The target is a bacterial DUF6883 domain-containing protein.

Target sequence: MKIPNANKAVIDSEKLHNYILSPVHPVGRFKAAFFKKLGYSTNNWKVLEQDLRNQILSQNVNEVKLTRYGRKFIIKGFLRGPPKKTVQIVTVWAIIKGENIPRFITAYPGE

Starting minibinder sequence: MPKKIRKILKKILKILEKALRKVNKKTQKKDQKLADVELEIDIPGPGNKKLQKKANKLAVEIAYKRGPGGILKKLIRIVEKLLA

All structures and outcomes here come from computational prediction, and none has been tested experimentally.

Problem. Does E38->K/V60->L leave the binder's predicted affinity intact?

Solution. No, it drops sharply, and the variant cannot be placed reliably on the target. In the starting design, E38 on helix 1 hydrogen-bonds to the target's Y19 and T106 and forms a salt bridge with its K31, while V60 on helix 2 rests against the target's F30. Lysine probably repels K31, and leucine may crowd F30, but the two effects cannot be separated.

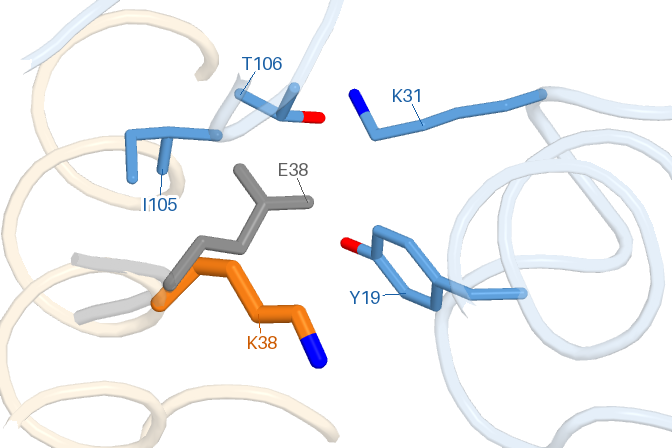
E38->K, with the old side chain gray, the new one orange, and target residues Y19, K31, I105 and T106 blue. In every panel, a dashed line is a polar contact in that particular model; the description keeps to bonds found in a majority of the models.

Problem. If the E17->K variant were built, would it be expected to outbind the incumbent, still the starting design?

Solution. Probably not; they would be about even. Neither side chain at this helix 1 position keeps contact with the target, which likely explains why a charge reversal is tolerated. E17 stays.

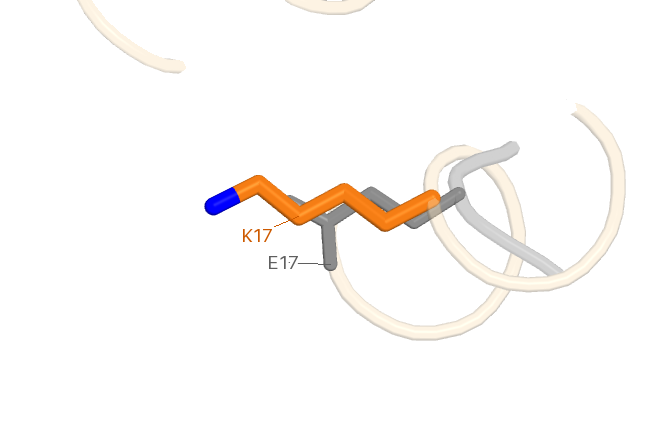
E17->K, with no target residue near enough to draw.

Problem. Does L39->F/K73->Q improve modelled binding?

Solution. No, it is a regression. On helix 1, L39 lies against the target's I105, and phenylalanine additionally reaches Y69, K72 and A94. On helix 2, neutral glutamine gives up K73's salt bridge to the target's E111. The binder's E40 also loses its bridge to target R68, and its A55 leaves target V27. The larger ring may shift the binder, though either mutation could be responsible.

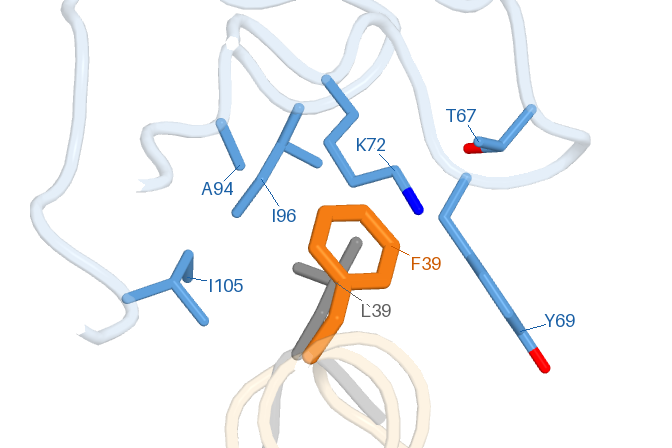
L39->F among target residues including Y69, K72, A94 and I105.

Problem. I need predicted binding at least as good as the incumbent's. Does A55->T clear that bar?

Solution. No, it falls short. Both alanine and threonine at this helix 2 position touch the target's V27. Since the contact survives, the likely cost lies in the side chain itself: threonine is bulkier, brings a hydroxyl to a nonpolar surface, and is less suited to a helix.

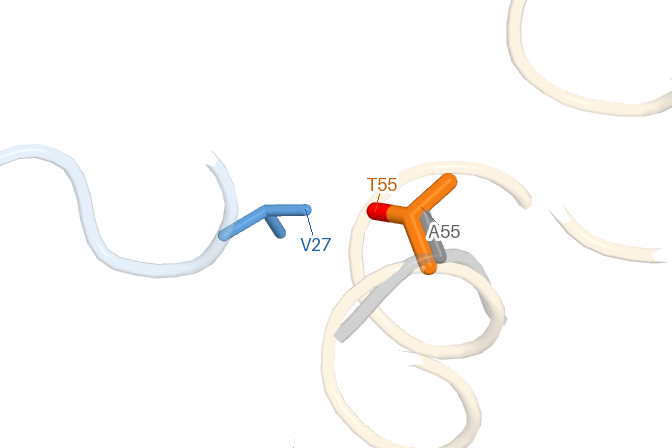
A55->T beside the target's V27.

Problem. Is D42->R/N56->D predicted to bind better than the incumbent, worse, or the same?

Solution. Worse. D42 on helix 1 pairs with the target's K15. Arginine finds a new partner in the target's D12 and leans on R103, but puts positive charge close to both K15 and R103. The binder's I43 also loses contact with target I96. Position 56, on helix 2, only grazes the target's P26 and V27 either way. Repulsion at 42 is the plausible cause, although it is not tested alone.

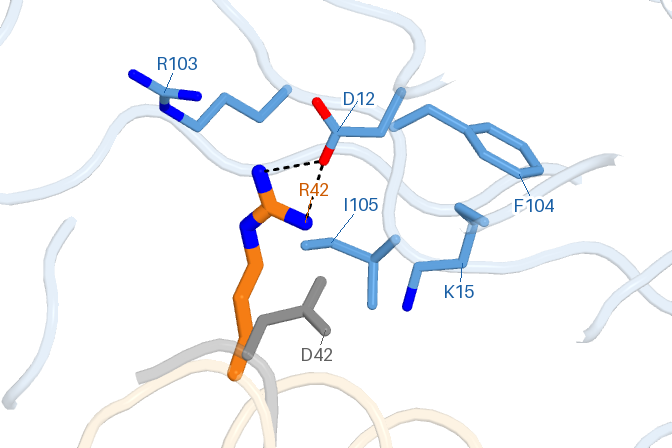
D42->R near the target's D12, K15 and R103.

Problem. Does the binder keep its computed affinity with A35->M?

Solution. No, it falls steeply. A35 on helix 1 just brushes the target's V92, I105, T106 and Y108, whereas methionine presses against K72, V92 and T106. Added contact need not mean a better fit. The helix probably sits so close to these target strands that a long side chain disturbs its seating.

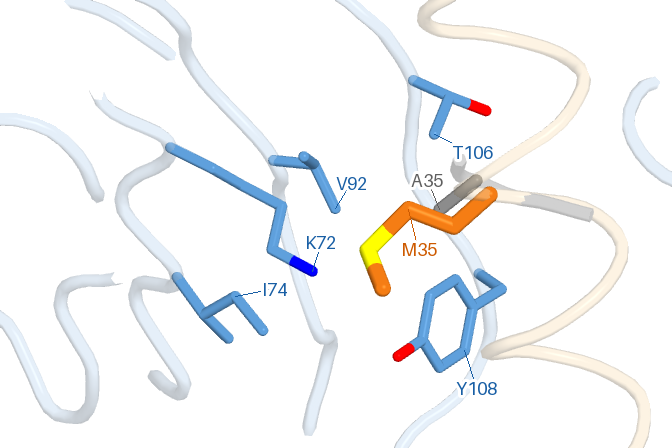
A35->M amid target residues including K72, V92 and T106.

Problem. Once built, would N24->Q/N56->E be expected to beat the incumbent at binding?

Solution. Most likely, yes, and it becomes the incumbent. Position 24 on helix 1 touches the target's E111 before and after. At 56, asparagine only skims the target's P26 and V27, while the longer glutamate settles against P26. Both new residues also favor helices more than asparagine does, so reach and helix stability could each contribute.

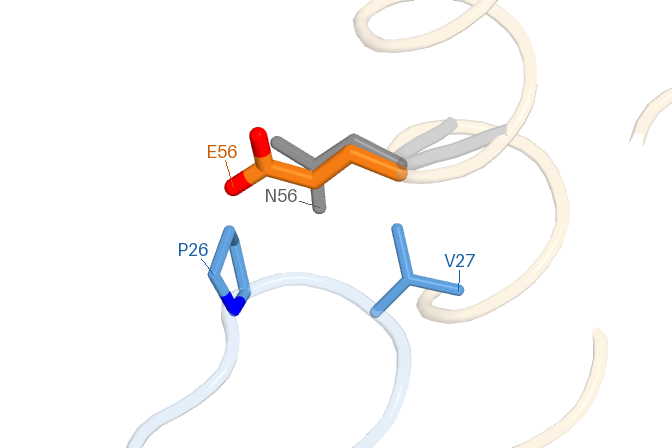
N56->E next to the target's P26 and V27.

Problem. Is K10->E/E17->K an improvement in predicted binding?

Solution. No, it is neither better nor worse. Both helix 1 positions stay clear of the target, and exchanging their charges leaves the net charge unchanged. The incumbent stands.

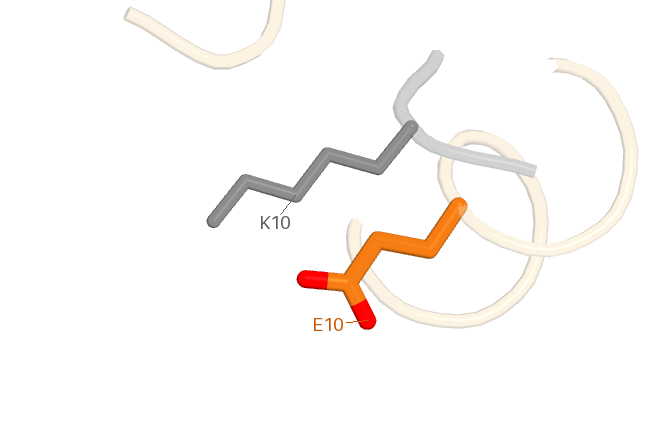
K10->E, with no target residue within drawing range.

Problem. A replacement must at least match the incumbent's modelled affinity. Does E56->Y/R66->H qualify?

Solution. No, it falls short. Tyrosine keeps the contact with the target's P26. R66 on helix 2 lies against the target's P109 and forms a salt bridge with E111, and the shorter, mostly neutral histidine does neither. The binder's K73 also loses E111, while its L39 gains contact with target K72. Losing arginine's reach is a reasonable explanation, but tyrosine may share the blame.

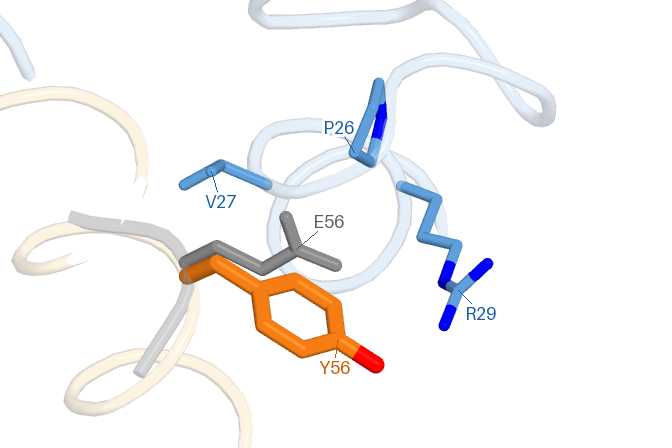
E56->Y near the target's P26, V27 and R29.

Problem. In predicted binding, is I8->K/Q24->N better, worse, or the same?

Solution. About the same, so the incumbent remains. Position 8 on helix 1 has no lasting target contact with either residue. Restoring asparagine at 24 loosens its contact with the target's E111, and the binder's R66 and K73 lose their bridges to that residue. The tie suggests that these bridges are dispensable here, and that E56 matters more than Q24 in the earlier gain, though I8->K clouds the comparison.

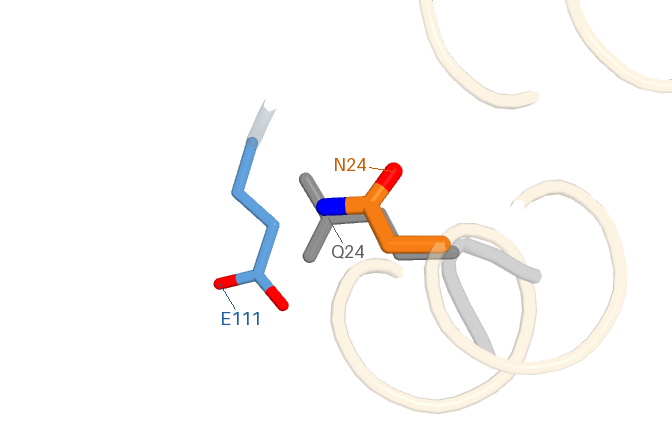
Q24->N beside the target's E111.

Problem. Does K73->Y preserve the predicted affinity?

Solution. No, affinity drops. Tyrosine cannot replace lysine's salt bridge with the target's E111 and finds no other steady partner, and the binder's R66 loses its bridge too. Lost charge attraction may contribute, but the previous variant sheds the same bridges without penalty, so these contacts are an incomplete explanation.

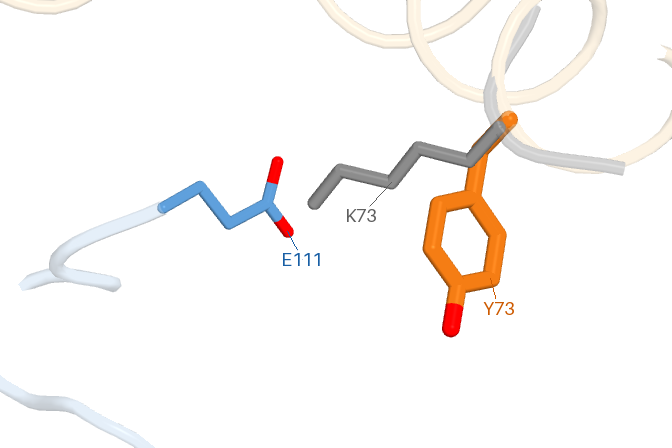
K73->Y near the target's E111.

Problem. Would A55->V/A63->V, if made, be expected to bind more tightly than the incumbent?

Solution. Probably not; it would fall far short. The valines on helix 2 keep the alanines' contacts, 55 with the target's V27 and 63 with its F30, but the interface rearranges. The binder's A59 leaves V27, its D42 loses target K15, and its I43 trades target Y69 for Y19. The binder's P44 now meets target N18 and Y19. Branched side chains probably wedge these close surfaces apart, consistent with A55->T, although neither valine is tested alone.

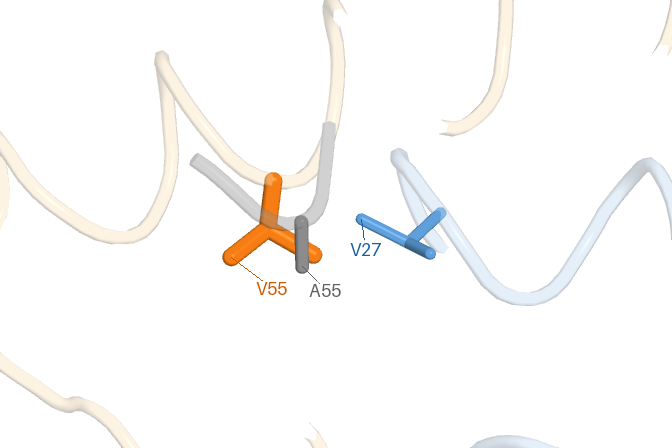
A55->V against the target's V27.

Problem. Does Q32->E/P44->I represent an advance in computed binding?

Solution. Yes, an improvement, and both mutations are carried forward. On helix 1, position 32 only brushes the target's Y108 before and after, and neither residue at 44 holds a target contact. The binder's R66 and K73 even lose their bridges to target E111. Contacts do not explain this gain. Removing proline may steady the end of the helix, or extra negative charge may suit the target's basic residues.

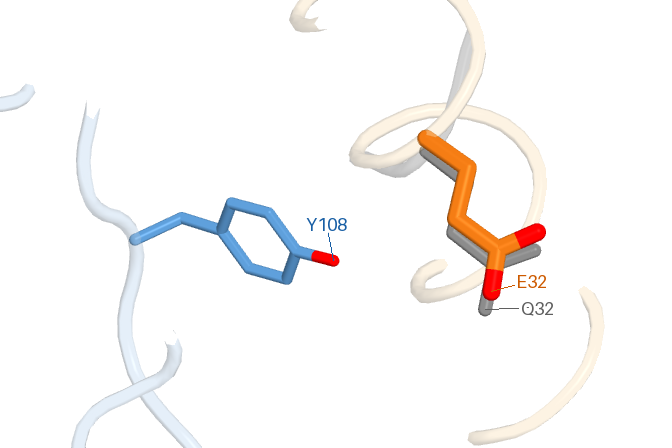
Q32->E beside the target's Y108.

Problem. I want no loss of predicted affinity against this new incumbent. Does E17->K meet that requirement?

Solution. Yes, it roughly matches the incumbent, but is not adopted. Position 17 again stays out of contact with the target, and its charge appears to matter little.

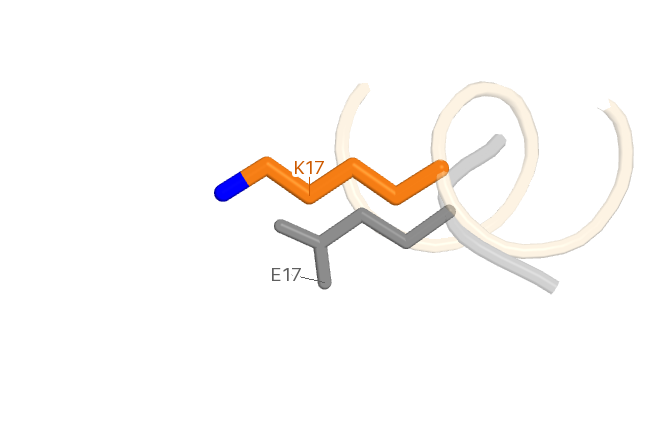
E17->K, with no target residue close enough to show.

Problem. Does L34->K make modelled binding better, worse, or the same?

Solution. Much worse, and no dependable bound arrangement emerges. L34 on helix 1 only lightly touches the target's V27 and K31, yet a slight contact can mark a demanding position. Lysine would put a charge beside nonpolar V27 and a like charge near K31, and it might also disturb the binder's own packing.

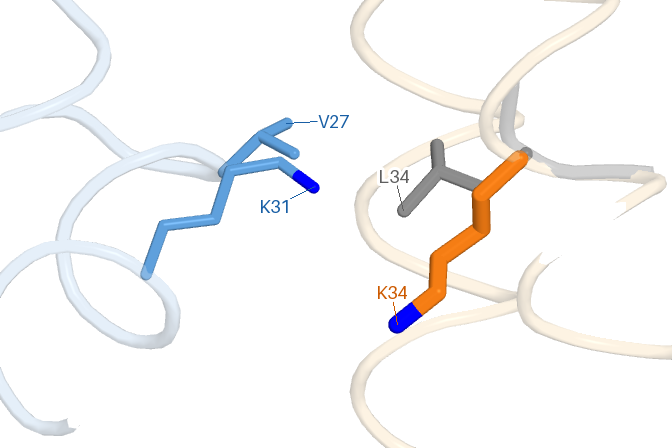
L34->K near the target's V27 and K31.

Problem. Does predicted affinity hold up under P68->E?

Solution. Yes, it actually increases, and the variant becomes the incumbent. Neither residue at this helix 2 position has a steady target contact. Elsewhere, the binder's E56 gains contact with target V27, and its K73 regains the bridge to target E111. The effect is presumably indirect: replacing proline restores a backbone hydrogen-bond donor and may let the helix present its side chains better.

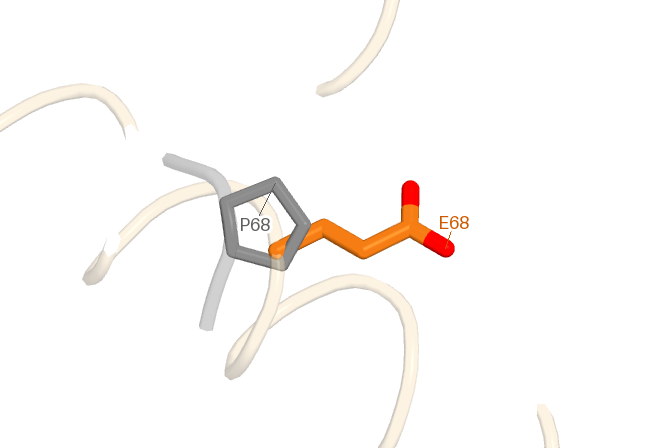
P68->E, with no target residue near enough to appear.

This last variant is the best overall. It carries N24->Q/Q32->E/P44->I/N56->E/P68->E and is predicted to bind far better than the start, with a confidently modelled interface.

Final sequence: MPKKIRKILKKILKILEKALRKVQKKTQKKDEKLADVELEIDIIGPGNKKLQKKAEKLAVEIAYKRGEGGILKKLIRIVEKLLA

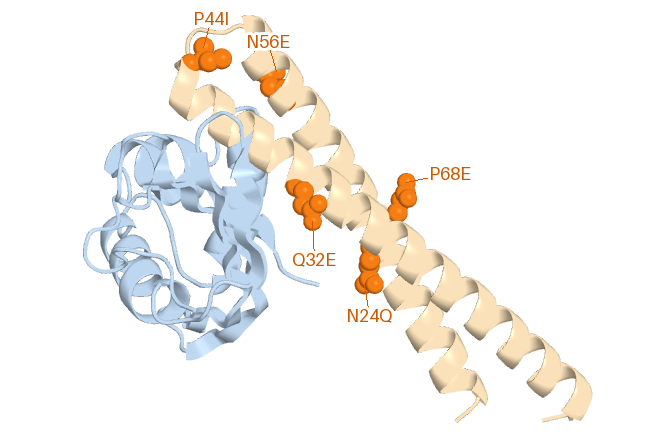
The final complex, with the target pale blue, the binder pale orange, and side chains that differ from the start as orange spheres.

Against this target, the predictions favor acidic residues on helix 1 facing the basic surface: binder D36 with target K72, E40 with R68, D42 with K15, and E38 with K31, plus E38's hydrogen bonds to Y19 and T106. Nonpolar contacts lie between them, with binder L34 at target V27, L39 at I105, and I43 at Y69 and I96. The binder's D31 rests against target Y108, and position 35, over target V92, favors small alanine.

On helix 2, the predictions favor compact nonpolar residues, A55, A59, V60 and A63, over the target's V27 and F30, with E56 reaching P26 and V27. The binder's long, basic R66 and K73 are worth keeping near target E111, although their salt bridges come and go. Designs without the prolines at binder positions 44 and 68 are also favored, though only the latter is tested alone.

The models warn against bulk at binder position 35, branching at 55, and lysine at 34. Evidence from paired mutations also argues against positive charge at 38 and 42, and against enlarging 39, 60 or 63.